Substitutions in a minibinder against a gamma-butyrobetaine hydroxylase-like domain

The target was a gamma-butyrobetaine hydroxylase-like N-terminal domain-containing protein from Alphaproteobacteria. Its site combined hydrophobic strand surfaces with exposed backbone groups and neighbouring loops. All structures and binding effects described here were computed, not measured.

Target sequence: MFKVTEIRLNKNKSELKVLFDDKFSGKLSSELLRVESPSAEVQGHAPNQKKTPSGKSNIKIENIEPIGNYAIAIKFDDGHSTGIFSWDYLRKLSENKNTLWENYLKRIKDLKLSR

Starting binder, 94 residues: NEDEERARQILRILGFSREEAREIVEVAREEGPEELREFVRLLIEGDYEESAERARRKLEETRGRSPRARLRAVLRELRKADVDGRERARIIRQ

This is the structural model for those sequences.
Amino acid sequence: MFKVTEIRLNKNKSELKVLFDDKFSGKLSSELLRVESPSAEVQGHAPNQKKTPSGKSNIKIENIEPIGNYAIAIKFDDGHSTGIFSWDYLRKLSENKNTLWENYLKRIKDLKLSR
Amino acid sequence: NEDEERARQILRILGFSREEAREIVEVAREEGPEELREFVRLLIEGDYEESAERARRKLEETRGRSPRARLRAVLRELRKADVDGRERARIIRQ
């Protein structure tokens, strides 16, 4: 398990930079974090219930709270505040962000939604 | 509600199964809104590396007991690390 040693929110509040204890660095857009939030609002209660949030292309992070020494809670400017992002989940997002983003774009298109 | 959802996510992160997390939160909710708030506060403020492992073992050891008894056993283990968790260094940069 990799621990996070630093989290920085950029000036526009649109991107997190996450540094891990193995020196891996991930940049995660606020939009990706919002649409992949681990909250049941997004993930549902089963894999086939996952939602596809739309209209989040300008989403910003309002606040970040530490949860113990293993996660952060992120509040977004659309009021979504129930996502708890563990160090493991932040690592997973960082390592897989291109695939996750491509899959999100396909879902948006297939559902006839807009970013 | 949001407190219950956050509690379930934290318990999952700490290594409890989805079913265990739902059961624990349900019992806390049945104890009342004040007990649920205290439970959520304990989860947020605790440092769990050691306490979570002890709590998981205790949940396994109490299999077959009442849900309320299992919750109390788990809470006792989580409370043991509460003081140390408050002293952790912050990693969030502004």

Initially, binder helix 1 lay across target I67, Y70 and I84, helix 3 met the backbone of target G68 and Y70, and the binder's C-terminal end hydrogen-bonded to target I7. Each mutant was made from the working design, the best binder so far, and compared with it.

1. I13T replaced a helix 1 isoleucine that rested against target Y70, I84 and S86. Predicted binding was reduced, and I13 stayed. The mutant could not be placed confidently on the target, perhaps because the smaller, polar threonine covered this largely hydrophobic patch poorly.

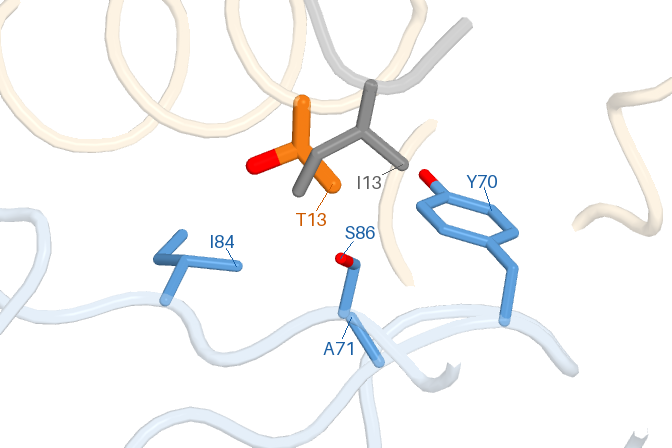
I13T beside target Y70, I84 and S86, with the old side chain gray, the new one orange and target residues blue. Throughout, dashed lines are the polar contacts of just the one model drawn; some don't hold up in repeat predictions, and the text doesn't count them.

2. R6D reversed the charge of a helix 1 arginine that formed a salt bridge with target E65 and leaned on I84. The mutant was predicted to bind more weakly and was dropped. No reliable pose emerged, but repulsion between aspartate and target E65 was a plausible cause.

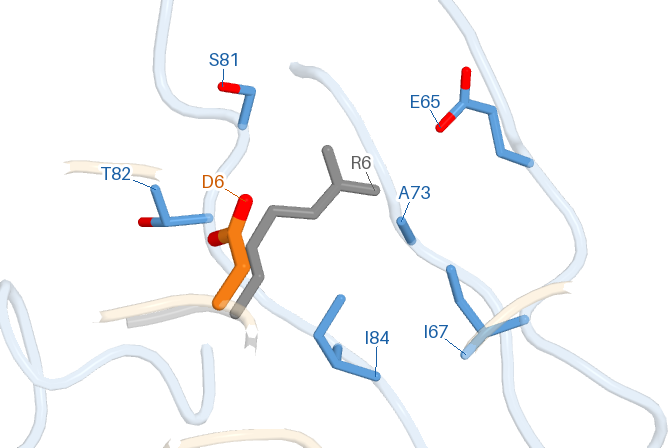
R6D, laid onto the earlier design's pose, near target E65 and I84.

3. R6S put a small, neutral residue in place of the same arginine beside target E65 and I84. Predicted binding was unchanged, and R6 remained. Serine only grazed target I84, suggesting that the salt bridge was dispensable and that aspartate's fault lay in its negative charge.

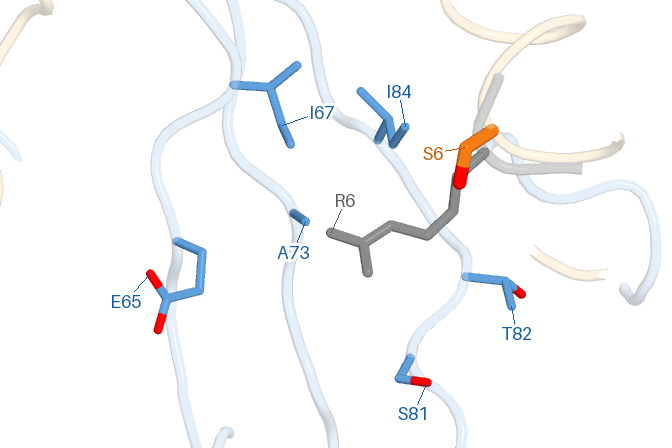
R6S near target E65 and I84.

4. Q9I exchanged a helix 1 glutamine that hydrogen-bonded to the backbone of target T82 and I84 while lying against I84. The substitution was predicted to be harmful and was discarded. The binder's placement became uncertain, possibly because isoleucine's side chain could not supply those hydrogen bonds.

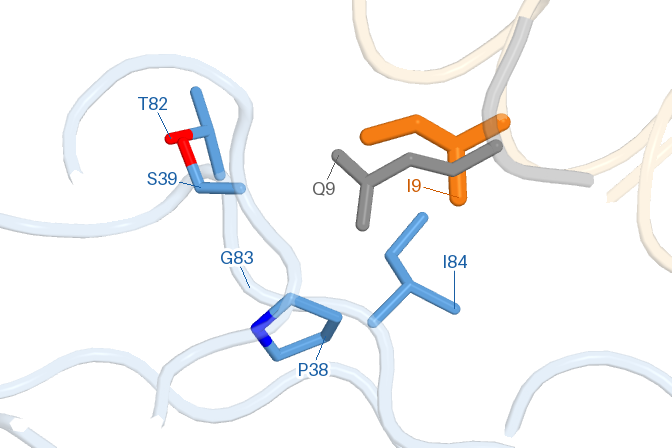
Q9I beside target T82, G83 and I84.

5. Q9L set leucine where that glutamine had bonded to target T82 and I84. Predicted binding was reduced, so Q9 stayed. Again there was no dependable pose. Since leucine suits helices well, the missing amide seemed a likelier explanation than helix strain.

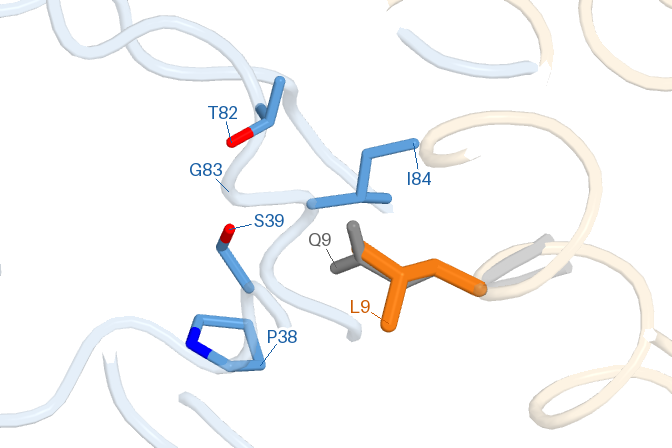
Q9L beside target T82, G83 and I84.

6. L14F introduced an aromatic ring at a helix 1 position touching target Y70. The modelled interface improved greatly, and the mutant became the working design. F14 still met target Y70, while binder I13 lost contact with target I84 and binder R93 with target R8. The broader ring probably fitted the tyrosine well enough to outweigh those losses.

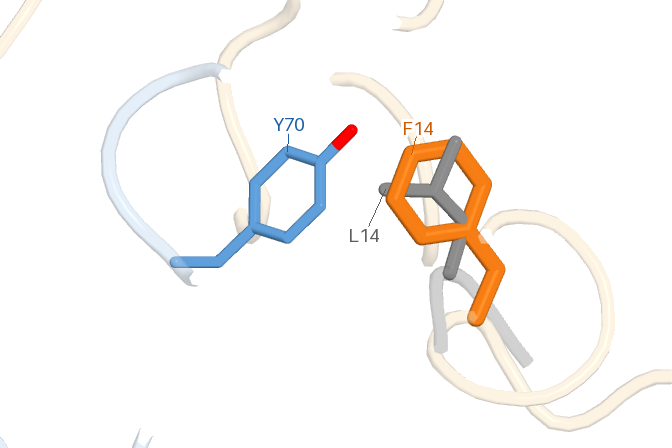
L14F next to target Y70.

7. R18M altered a helix 2 arginine that lay against target H45 in the working design. It was predicted to be harmless, with no gain, and was not kept. Methionine preserved the contact, and binder R93 again met target R8. Contact with the histidine apparently did not require a positive charge.

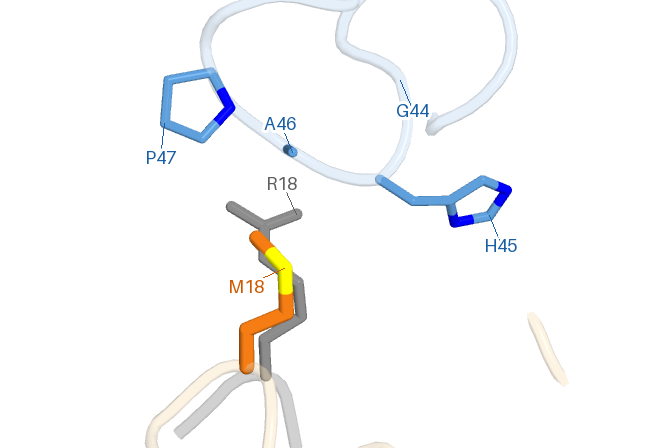
R18M near target H45, A46 and P47.

8. I10Y enlarged a helix 1 residue nestled among target I67, Y70 and I84. The modelled interface deteriorated sharply, and I10 was retained. Tyrosine reached target I67 and I84 but not Y70, and binder R6 traded its salt bridge for a hydrogen bond to the backbone of target S81. Despite added contacts from binder E49 and I92, the bulky, hydroxyl-bearing ring probably disturbed the seating of helix 1.

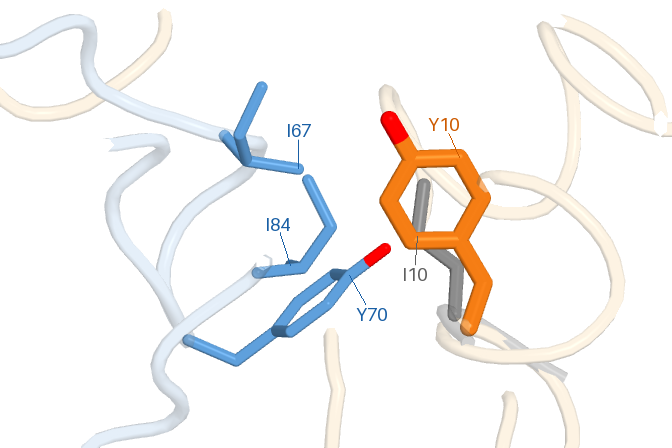
I10Y among target I67, Y70 and I84.

9. L43N changed a helix 3 leucine whose backbone hydrogen-bonded to target Y70. This was expected to reduce affinity and was set aside. The bond survived, and binder E5 gained contact with target S39, so the contacts did not explain the loss. Asparagine may have supported the binder's helix less well.

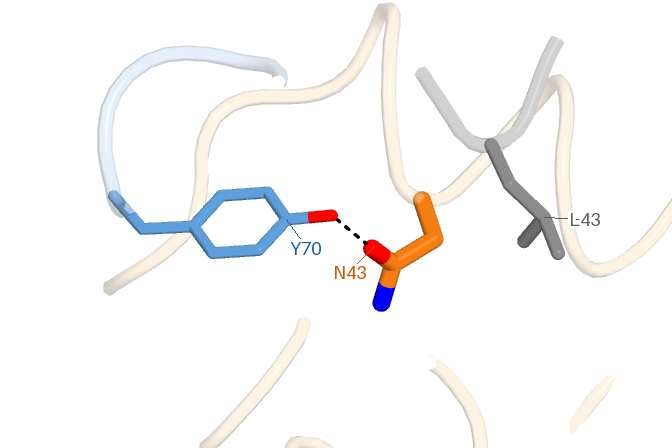
L43N next to target Y70.

10. S51V replaced a helix 4 serine with no persistent target contact. Predicted binding was unchanged, and S51 stayed. Valine also remained off the target. Binder R88 gained a hydrogen bond to the backbone of target G68, and binder A89 met target V4 and T5, without evident benefit.

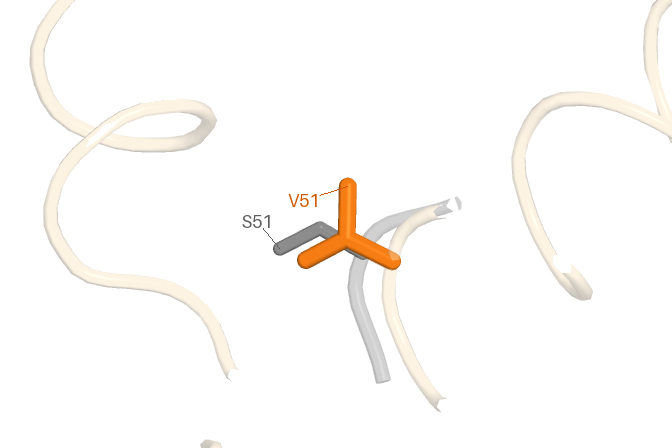
S51V, with no target residue close enough to draw.

11. E49G removed the side chain of a helix 4 glutamate, which had paired with target K3 at the start but lacked a stable partner in the working design. The mutant was predicted to bind more weakly and was rejected. Glycine brushed target N69, and binder E5 and R88 gained contacts. These did not account for the result, though glycine's flexibility may have loosened the helix.

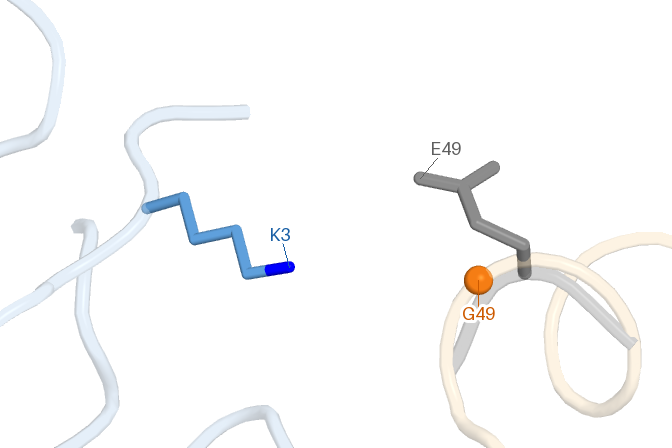
E49G near target K3.

12. L75R put a charge on helix 5, where leucine had made no lasting contact with the target. Predicted binding was improved, and R75 joined F14 in the working design. Arginine did not engage the target either, but the salt bridge from binder E49 to target K3 returned. The benefit was presumably indirect, and its cause remained unclear.

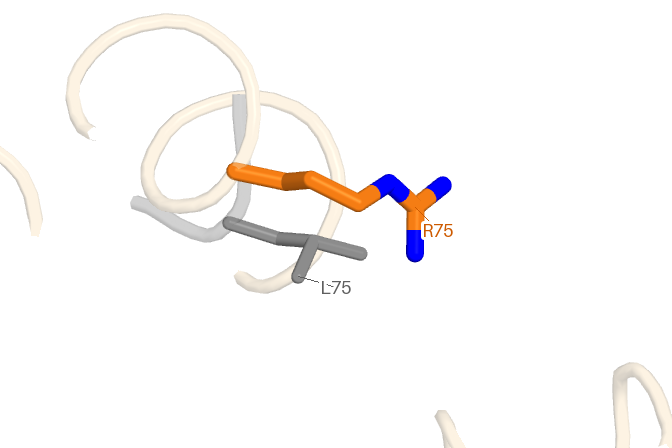
L75R, with no target residue close enough to draw.

13. D47A trimmed a loop aspartate that hydrogen-bonded to target N69. Predicted binding stayed about the same, and D47 was kept. Alanine scarcely reached target N69 and the binder E49 salt bridge disappeared, while binder A89 met target V4, T5 and W87. Either the polar contacts mattered little or the new packing offset them.

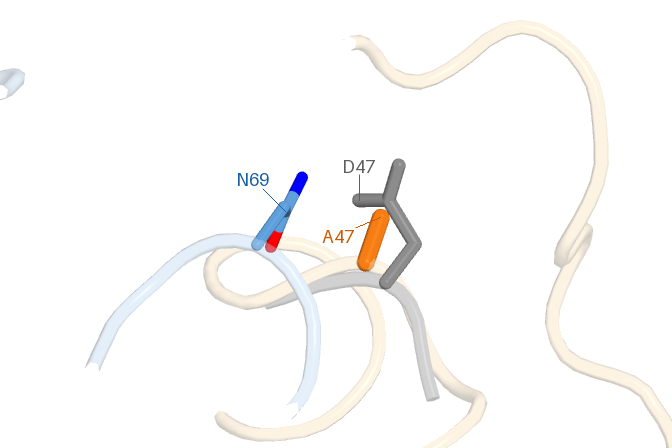
D47A next to target N69.

14. Q9F substituted an aromatic ring for the glutamine bonded to the backbone of target T82 and I84. The mutant was predicted to bind far more weakly and was abandoned. Phenylalanine lay against target P38 and I84 without those bonds. Binder E5 lost its hydrogen bond to target A40 and met T82, and binder I10 lost target I84. The ring seemed both to leave backbone groups unpaired and to displace its neighbours.

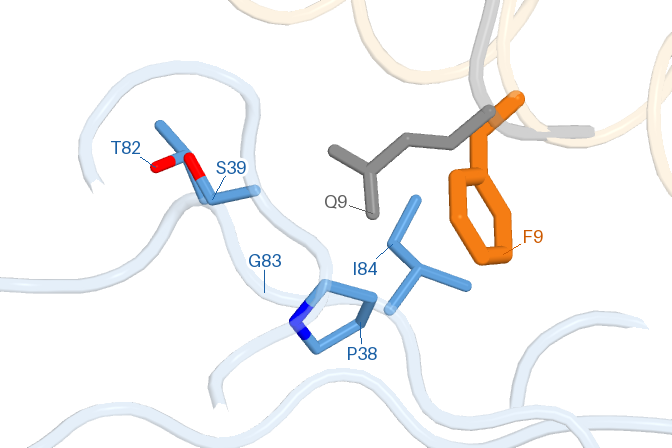
Q9F beside target P38, T82 and I84.

15. I13W brought tryptophan to a position that now touched target Y70 and S86. Predicted binding was greatly reduced, and I13 remained. The complex had no trustworthy arrangement. Together with I13T, this suggested a space suited to a medium-sized hydrophobic residue.

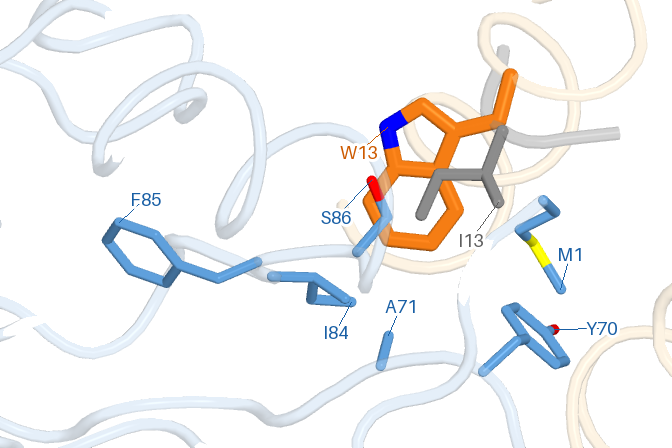
I13W near target Y70, I84 and S86.

16. G46A added a methyl group to a loop glycine in glancing contact with target G68, N69 and Y70. The substitution was expected to enhance affinity and entered the working design. Alanine only skimmed target N69 and Y70, while binder V83 gained contact with target N69 and binder E49 lost its salt bridge. With so little direct contact, a stiffer loop was one possible explanation.

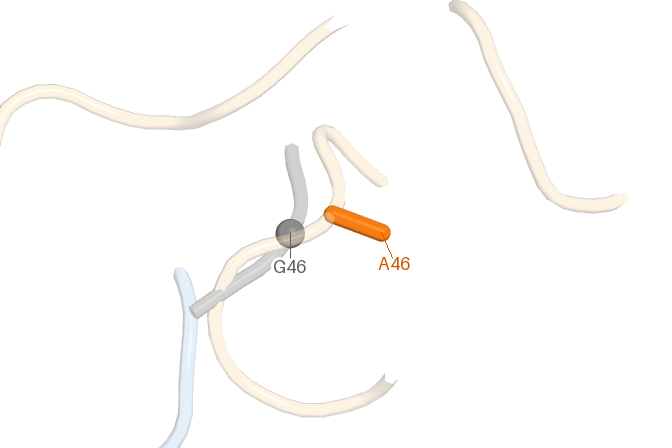
G46A, with no target residue close enough to draw.

17. Q9M placed a flexible, nonpolar chain where glutamine bonded to target T82 and I84. The modelled interface deteriorated, and Q9 was retained. Methionine spread over target P38, S39, G83 and I84 but made no hydrogen bonds. Wider packing apparently could not replace the amide, consistent with the other substitutions here.

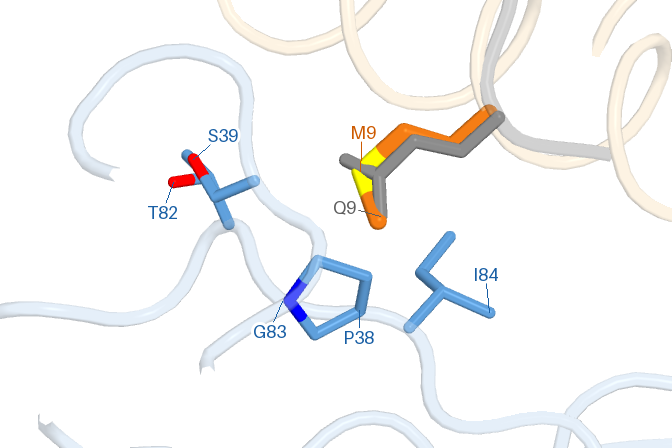
Q9M among target P38, S39, G83 and I84.

18. Y48I replaced a helix 4 tyrosine that touched target M1 and Y70 and bonded through its backbone to target N69. Predicted binding was unchanged, so Y48 stayed. Isoleucine kept the packing but lost the hydrogen bond, and binder E49 paired again with target K3. An aromatic ring seemed unnecessary here.

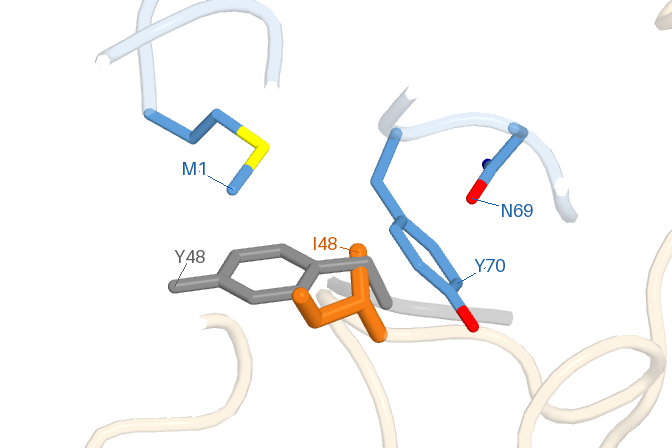
Y48I beside target M1, N69 and Y70.

19. R88V shortened a helix 6 residue lying against target P66 and G68. The change was predicted to be harmless but no help, and was not adopted. Valine made no consistent target contact, implying that the arginine's packing contributed little.

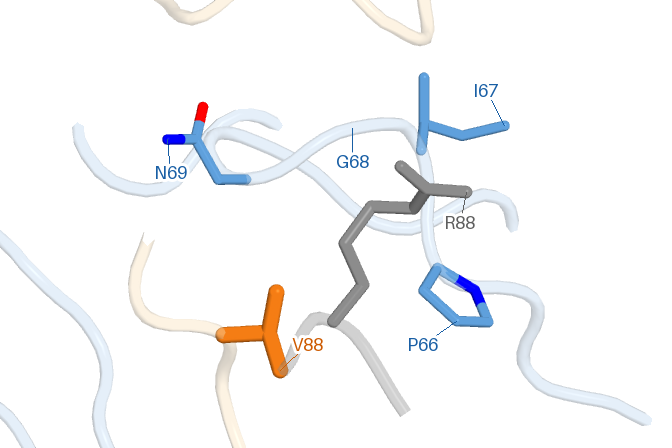
R88V near target P66 and G68.

The best design overall carried L14F, L75R and G46A. It was predicted to bind far more tightly than the starting binder, with a confidently modelled interface.

Final sequence: NEDEERARQILRIFGFSREEAREIVEVAREEGPEELREFVRLLIEADYEESAERARRKLEETRGRSPRARLRAVRRELRKADVDGRERARIIRQ

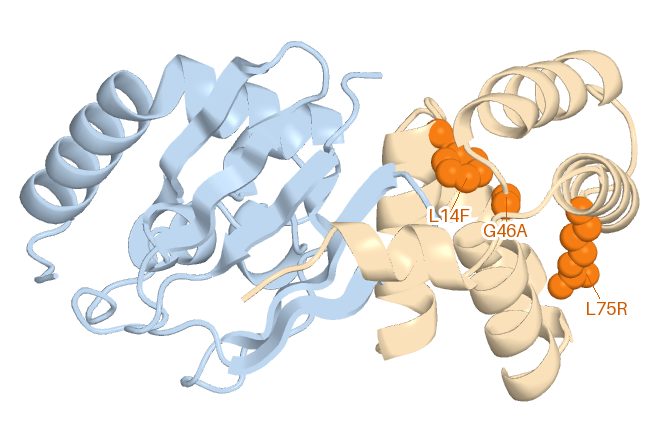
The final complex, with the target pale blue, the binder pale orange and side chains that differ from the start as orange spheres.

The predictions favored a binder whose helix 1 fitted closely over target I67, Y70 and I84. They preferred glutamine at binder position 9, bonded to the backbone of target T82 and I84, and medium-sized hydrophobic isoleucines at positions 10 and 13. Phenylalanine at position 14, against target Y70, gave the largest predicted gain. Binder L43 and I44 supplied backbone hydrogen bonds to target Y70 and G68, as did binder I91 and R93 to target I7, although of these only L43 was varied. Alanine at binder position 46 and arginine at 75 were favored, probably for indirect reasons.

On the binder, the predictions disfavored nonpolar replacements for Q9, large aromatics at 10 or 13, threonine at 13, a negative charge at 6, asparagine at 43 and glycine at 49. They tolerated serine at 6 and the substitutions tried at 18, 47, 48, 51 and 88.